# Fitting an antibody to holo-[acyl-carrier-protein] synthase

This site on bacterial holo-[acyl-carrier-protein] synthase posed a mixed chemical problem. Leucines and isoleucines lay among acidic, basic and neutral polar groups, so an antibody Fv had to cover a greasy surface while satisfying its polar neighbours.

Target sequence: MILGIGIDLVELNRIKELINERFINRILSLEEQLIYKGITNDKVKLSFVGGRFAAKEAIFKAISKGDGSANYTDFSILNDENGKPYVSSKYIENKTIHITITHTDAYAMSYCVIEQN

Starting Fv: VH: QVQLVQSGAEVKKPGASVKVSCKASGYTRGVKLMHWVRQAPGQGLEWMGRIIYNYNLIKYAPRLQDRVTMTRDTSTSTVYMELSSLRSEDTAVYYCARQNVSSHNPELYGFYWGQGTTVTVSS VL: DVVMTQSPLSLPVTLGQPASISCKSSQSLLDENGLTLLNWFQQRPGQSPRRLIYKASNRDSGVPDRFSGSGSGTDFTLKISRVEAEDVGVYYCMQNLELPPTFGQGTRLEIK

The two are predicted to dock like this:
Amino acid sequence: MILGIGIDLVELNRIKELINERFINRILSLEEQLIYKGITNDKVKLSFVGGRFAAKEAIFKAISKGDGSANYTDFSILNDENGKPYVSSKYIENKTIHITITHTDAYAMSYCVIEQN
Amino acid sequence: QVQLVQSGAEVKKPGASVKVSCKASGYTRGVKLMHWVRQAPGQGLEWMGRIIYNYNLIKYAPRLQDRVTMTRDTSTSTVYMELSSLRSEDTAVYYCARQNVSSHNPELYGFYWGQGTTVTVSS
Amino acid sequence: DVVMTQSPLSLPVTLGQPASISCKSSQSLLDENGLTLLNWFQQRPGQSPRRLIYKASNRDSGVPDRFSGSGSGTDFTLKISRVEAEDVGVYYCMQNLELPPTFGQGTRLEIK
């Protein structure tokens, strides 16, 4: 059963203007911050942050019955061995959060489907 | 269980290179840091470097960065450490170690060590 | 590099008695997220190391509850409430806040 869907599109130039230590700590989970700090290419850093931001916005739009207590850092958007994105979160019990991310030089977009197991 | 199996012991002459492999098995979700740590005879532990496995993001110890190369092969779940321009002081047991990092699933936490690979550098 | 200093370097202990190992860092190990990035490892004779404690005070899976970690900032302690024969080995603290991660010199625990 599909419990919700969400999509988000972000301008990477807007994300670039927002990036600082406070923004990173508010948006990225600890393991996402570990990955972020290892990236050396500025364009890759930007698309990483923008993609994760879009993904978490999409997740929040897909959550129709949240209690308002979830933070961006409650979700980690990670990649498996094949590079496929997946979501790690306390909200995965009895649920599957499907995520996909795409970007251009100017935009990042993410689509989310949440289904009941 | 996560298991790390390393390649066998090596005997090398000064100036040569050695490449040690570390093959991982077991459940592998989460952020995986693969470390290389060495221990000279009768000495403590020295960190050599690590790779954030799924992202191929590598950091080396500054003392070794000119001589160490780390690589991975995702098709075989294997990481490699190559140390060049070997000296007698590079004689050590070389360990790979896997650190699982997860902020949301404590069962994915873990720190696992390979059995070690003895590298002897002698003239 | 962050210097990690252990004391004592040699620790003879009578079976069943408590043991305590100190580790001091040259700078605070508290990160920007409020986590203390200090680990303790045990290396039994002839074996690979095994993590005992992470984040200063959290026991790793399968580690007996006689092991405990404490401390903050720059001062840390590993305690064994009742030493058993299987506890013989070398104990290392490690910081993972700054690159490169660094280890203490090791504390050799022996049964006297």

Residues are numbered sequentially along each chain, not by an antibody convention. All structures and binding effects here are computed, and experiments would be needed to confirm them.

Initially, heavy-chain V31, L33, I52, Y55 and L57 covered the target around L34, I35, I39 and L78, while light-chain E32 and N33 met target K37, L30 and Q33. Each variant was built on, and compared with, the incumbent, the best design up to that point.

## 1. Heavy-chain K59→V and S103→E

With heavy-chain K59→V and S103→E, the modelled interface improved. The serine had hydrogen-bonded only to target E31, whereas glutamate bonded to target S29 and the backbone of L30 and E31. A carboxylate suits the exposed amides at the start of a helix, which may have outweighed repulsion from target E31. Position 59 made no lasting contact, but its contribution was not isolated. Both replacements were carried forward.

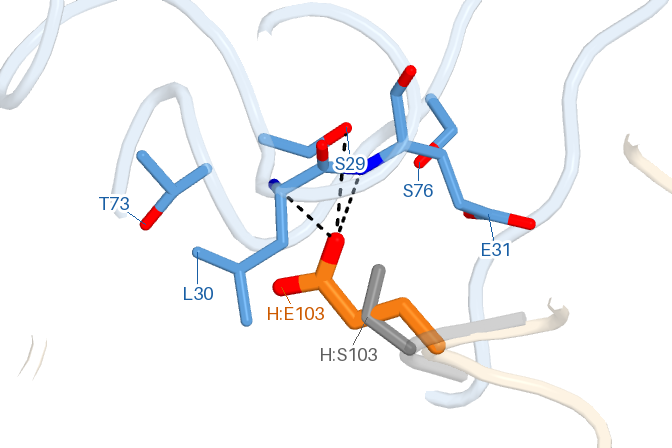
Heavy-chain S103→E, old side chain gray and new orange, with target residues including S29, L30 and E31 in blue. These views use one predicted model apiece and draw its polar contacts as dashes; the text goes by what most predictions agree on, which may be fewer bonds.

## 2. Heavy-chain Y55→L and light-chain E32→D

Heavy-chain Y55→L with light-chain E32→D was predicted to be very harmful. The tyrosine had rested against target I35 and hydrogen-bonded to N79, and the glutamate had formed a salt bridge with target K37. The variant could not be placed reliably, so leucine's missing ring and hydroxyl offered only a plausible explanation.

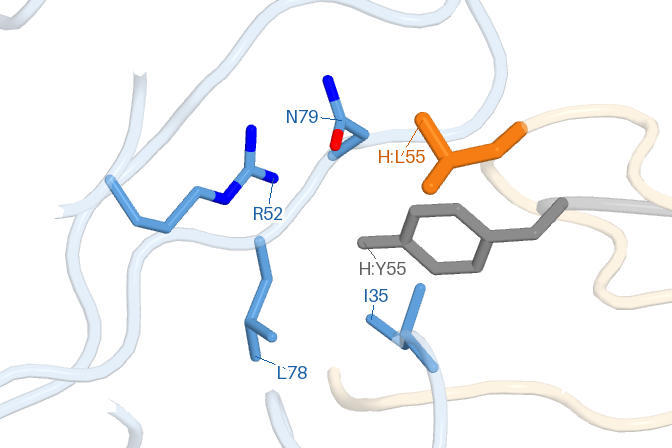
Heavy-chain Y55→L beside target I35, R52, L78 and N79.

## 3. Heavy-chain V101→K and E103→D

The modelled interface deteriorated sharply after heavy-chain V101→K and E103→D. Aspartate kept the bonds to the target backbone but lost target S29, presumably for lack of reach. Where valine had grazed target E31, lysine lay against L34, bringing charge toward a nonpolar surface. Either replacement could have been responsible.

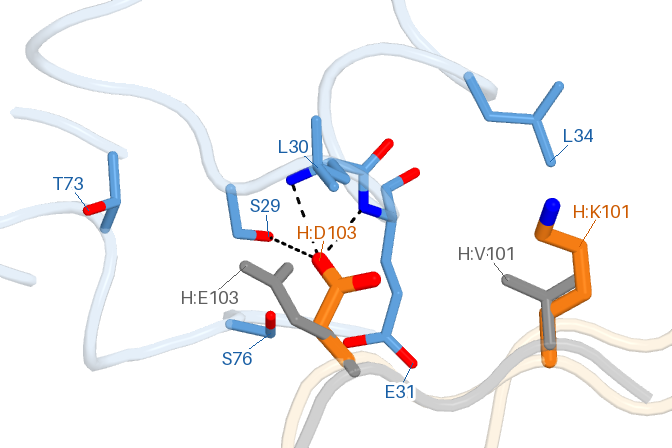
Heavy-chain E103→D and V101→K with target S29, L30, E31 and L34.

## 4. Light-chain E32→K

Light-chain E32→K was predicted to be harmless but no better, and the incumbent stayed. The salt bridge to target K37 gave way to neighbouring positive charges, while lysine touched target N25 and hydrogen-bonded to Q33. These changes may have cancelled out.

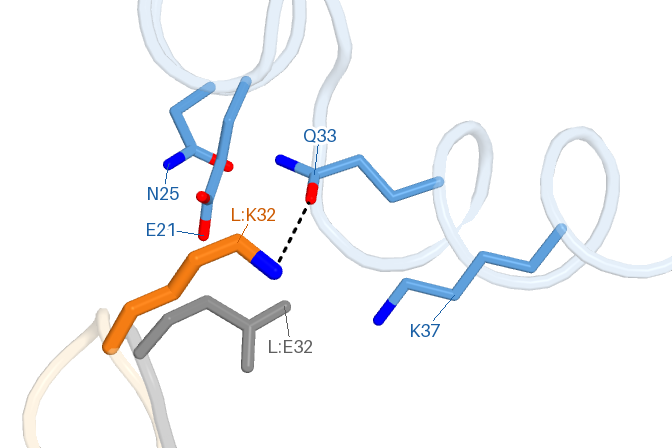
Light-chain E32→K among target E21, N25, Q33 and K37.

## 5. Heavy-chain I52→Q and L57→F

Combining heavy-chain I52→Q and L57→F made the modelled interface deteriorate greatly. Isoleucine had covered target L34, and leucine had fitted against target I35, G38 and I39. No dependable binding arrangement emerged. A polar amide or a bulky ring may have suited this aliphatic patch poorly.

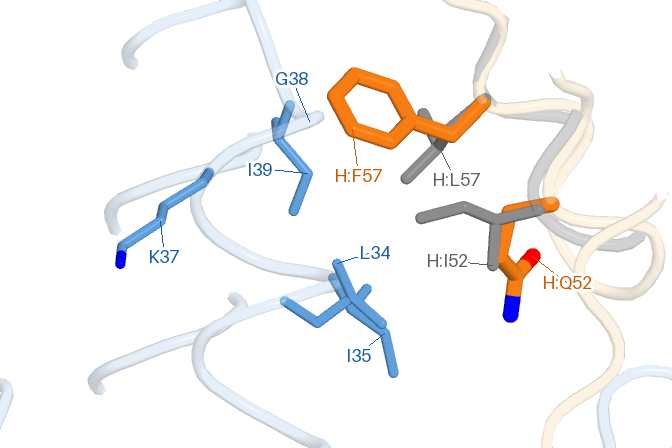
Heavy-chain L57→F and I52→Q, laid onto the earlier design's pose, with target L34, I35, G38 and I39.

## 6. Light-chain N33→H and L99→I

Light-chain N33→H and L99→I were together predicted to be helpful, and both entered the incumbent. Histidine preserved asparagine's contact with target L30 and added a hydrogen bond to Q33, as a polar ring can. Position 99 had no persistent contact before or after, although the pairing left the source of the gain unresolved.

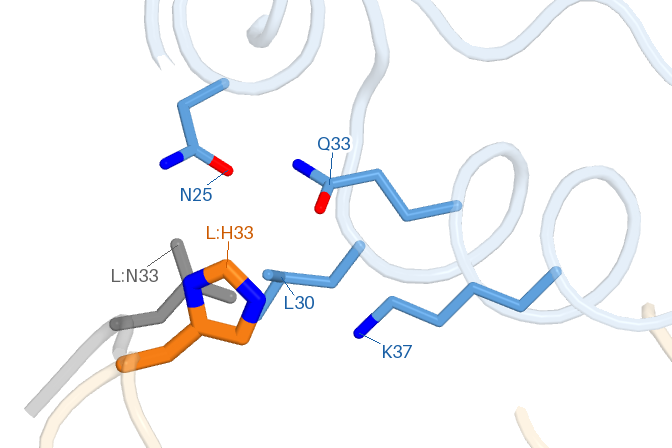
Light-chain N33→H near target L30 and Q33.

## 7. Heavy-chain Y53→K and L57→T

A large deterioration of the modelled interface followed heavy-chain Y53→K and L57→T. Lysine formed a salt bridge with target E81, which tyrosine had only brushed, but threonine lost target I35 and I39, keeping G38. Heavy-chain N54 and Y55 also lost contacts along target N79 to E81. These losses apparently outweighed both the salt bridge and new contacts elsewhere with target L34 and I35.

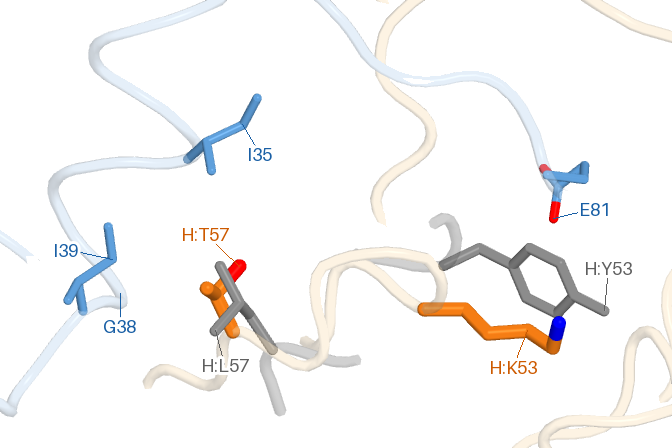
Heavy-chain L57→T and Y53→K with target I35, G38, I39 and E81.

## 8. Heavy-chain K32→S and E103→N

Heavy-chain K32→S with E103→N was predicted to be harmful. Serine gave up only a marginal contact with target E81. Asparagine still touched target L30 but lost glutamate's hydrogen bonds, which seemed the likelier cause.

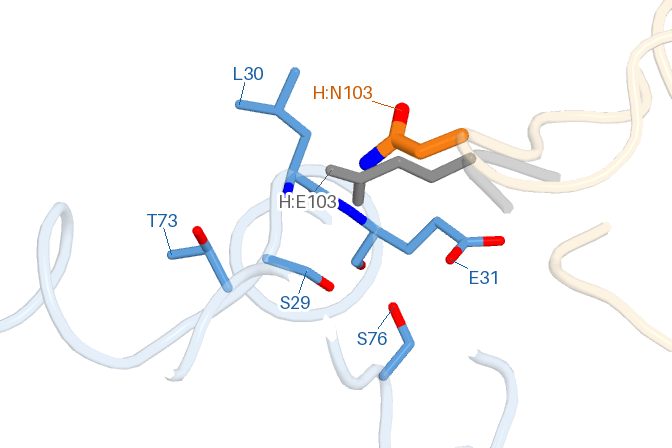
Heavy-chain E103→N beside target S29, L30 and E31.

## 9. Heavy-chain R29→Y and Y55→H

Under heavy-chain R29→Y and Y55→H, the modelled interface deteriorated severely. The new tyrosine met target Y86 more fully than arginine had. Histidine retained target I35 and N79 but lost the bond to the N79 backbone. Heavy-chain L33 and N54 also lost packing, while V31 and V101 gained some. The shorter ring may have shifted the fit, though neither replacement was tested alone.

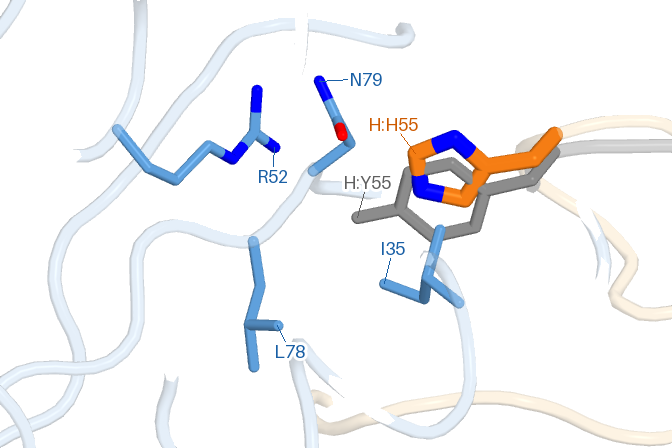
Heavy-chain Y55→H with target I35, R52, L78 and N79.

## 10. Heavy-chain Y55→K and N105→Y

Heavy-chain Y55→K and N105→Y were jointly predicted to be very harmful. They removed the ring beside target I35 and N79 and the amide that had hydrogen-bonded to target S88. The variant's placement was too uncertain to assign new contacts.

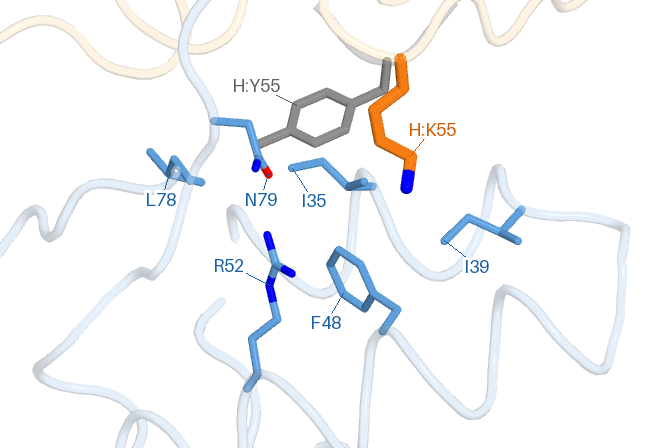
Heavy-chain Y55→K, overlaid on the earlier design's pose, near target I35, R52 and N79.

## 11. Heavy-chain E103→N

With heavy-chain E103→N alone, the modelled interface deteriorated. Asparagine lay against target L30 and E31 without glutamate's hydrogen bonds to them or to S29. This replacement was therefore sufficient to account for variant 8, and relieving the repulsion from target E31 apparently did not repay the lost bonds.

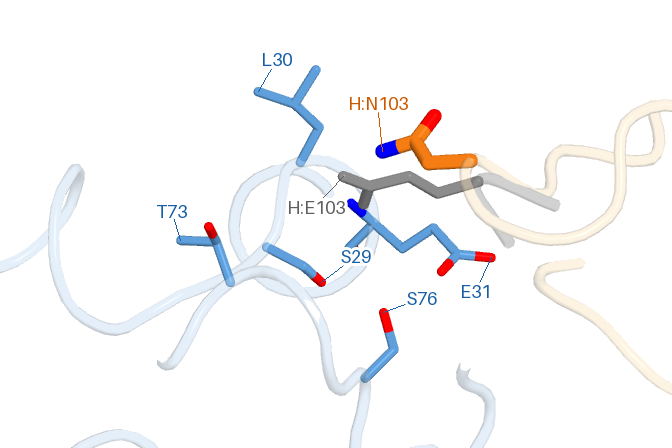
Heavy-chain E103→N with target S29, L30, E31, T73 and S76.

## 12. Heavy-chain R29→M and E103→H

The pairing of heavy-chain R29→M and E103→H was predicted to be strongly harmful. Methionine lost arginine's faint contact with target Y86. Histidine merely skimmed the target around S29 and E31, and heavy-chain H104 lost its packing against target S88. Losing glutamate's hydrogen bonds probably contributed again.

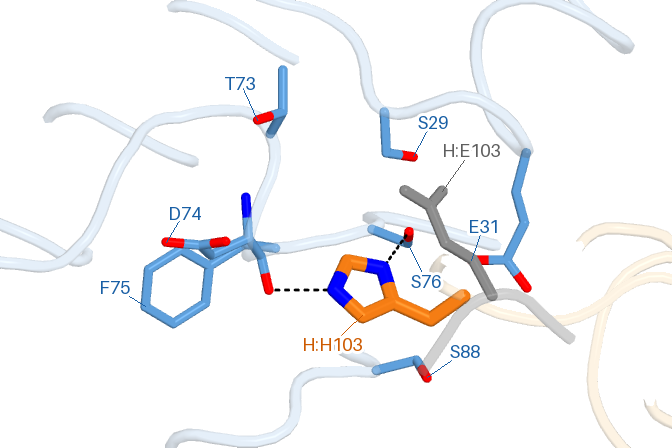
Heavy-chain E103→H near target S29, E31, T73 and S88.

## 13. Heavy-chain S102→P and light-chain H33→N

The modelled interface deteriorated markedly with heavy-chain S102→P and light-chain H33→N. Direct contacts explained little: proline grazed target E31 as serine had, and asparagine matched histidine at target L30 and Q33. However, heavy-chain E103 lost contacts with target S29 and L30, suggesting that the rigid proline had displaced its neighbour.

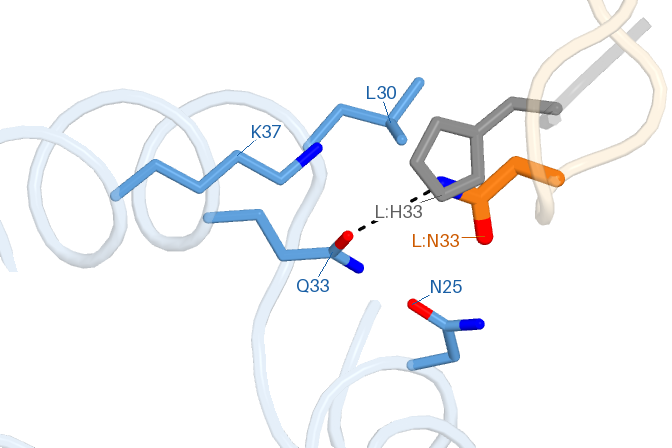
Light-chain H33→N beside target L30 and Q33.

## 14. Heavy-chain N54→K and H104→Q

Heavy-chain N54→K with H104→Q was predicted to be highly harmful. Lysine lost asparagine's bond to the target N79 backbone and sat only loosely by D80 and E81. Glutamine kept histidine's contacts and added a bond to the target T73 backbone, but adjacent heavy-chain E103 lost bonds to target S29 and the E31 backbone. Either disturbance could have mattered.

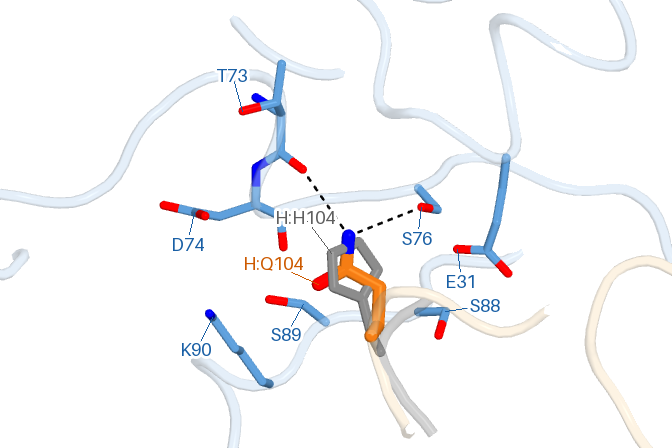
Heavy-chain H104→Q among target T73, D74, S76, S88 and S89.

## 15. Heavy-chain V31→K

Heavy-chain V31→K alone made the modelled interface deteriorate drastically. Valine had nestled against target E31 and L78, and no trustworthy placement was found with lysine. Despite the nearby acid, this space probably could not accommodate a long, charged side chain.

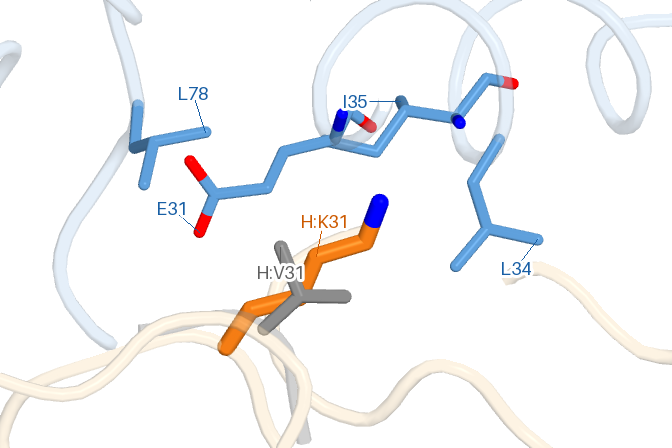
Heavy-chain V31→K, superimposed on the earlier design's pose, with target E31, L34, I35 and L78.

## 16. Heavy-chain G30→A

Heavy-chain G30→A was predicted to be helpful and was kept. Glycine's backbone had hydrogen-bonded to target Y86. Alanine made only light contact there, and the backbone of heavy-chain R29 took over the bond. This exchange did not clearly explain the gain, although alanine may have steadied the loop.

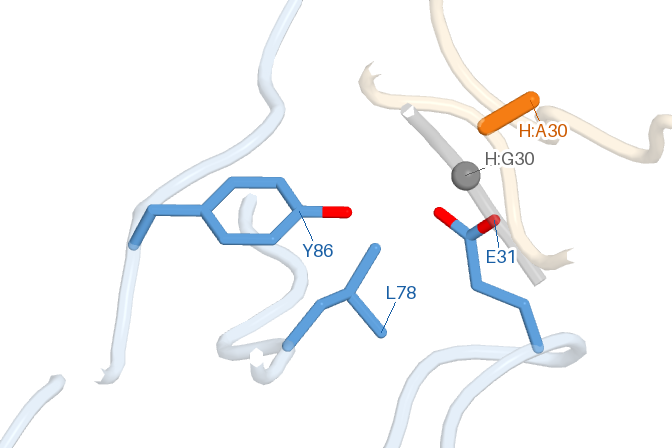
Heavy-chain G30→A near target E31, L78 and Y86.

## The resulting design and the target's preferences

Variant 16 was the best overall, with a modelled interface far better than the starting one. It carried heavy-chain G30→A, K59→V and S103→E, and light-chain N33→H and L99→I.

Final Fv: VH: QVQLVQSGAEVKKPGASVKVSCKASGYTRAVKLMHWVRQAPGQGLEWMGRIIYNYNLIVYAPRLQDRVTMTRDTSTSTVYMELSSLRSEDTAVYYCARQNVSEHNPELYGFYWGQGTTVTVSS VL: DVVMTQSPLSLPVTLGQPASISCKSSQSLLDEHGLTLLNWFQQRPGQSPRRLIYKASNRDSGVPDRFSGSGSGTDFTLKISRVEAEDVGVYYCMQNLEIPPTFGQGTRLEIK

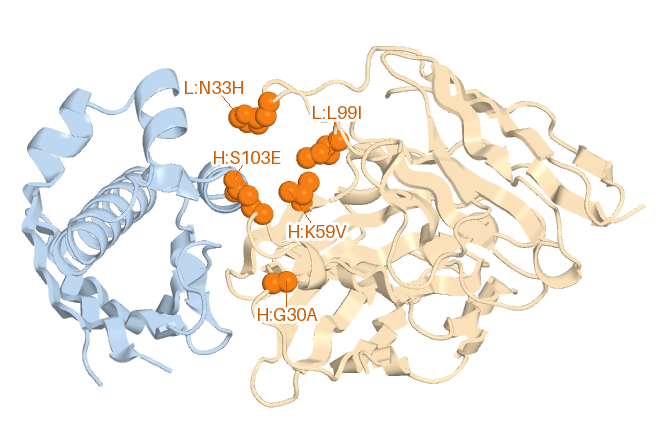
The whole final complex, target pale blue and binder pale orange, with side chains that differ from the start as orange spheres.

The predictions favored glutamate at heavy-chain 103, reaching target S29 and the adjoining helix backbone, and alanine at heavy-chain 30. They favored keeping aliphatic heavy-chain V31, I52 and L57 over the nonpolar patch, with heavy-chain N54 and Y55 bonded to the target N79 backbone. Heavy-chain L33, H104 and N105 and light-chain H33 supplied further contacts, and light-chain 32 tolerated either charge.

The clearest things to avoid were lysine at heavy-chain 31 and asparagine at heavy-chain 103. Paired replacements also argued, less directly, against aspartate or histidine at heavy-chain 103, proline just before it, and disturbing heavy-chain N54, Y55 or L57. Overall, the predictions favored snug nonpolar packing and hydrogen bonds to the target backbone over simple charge matching.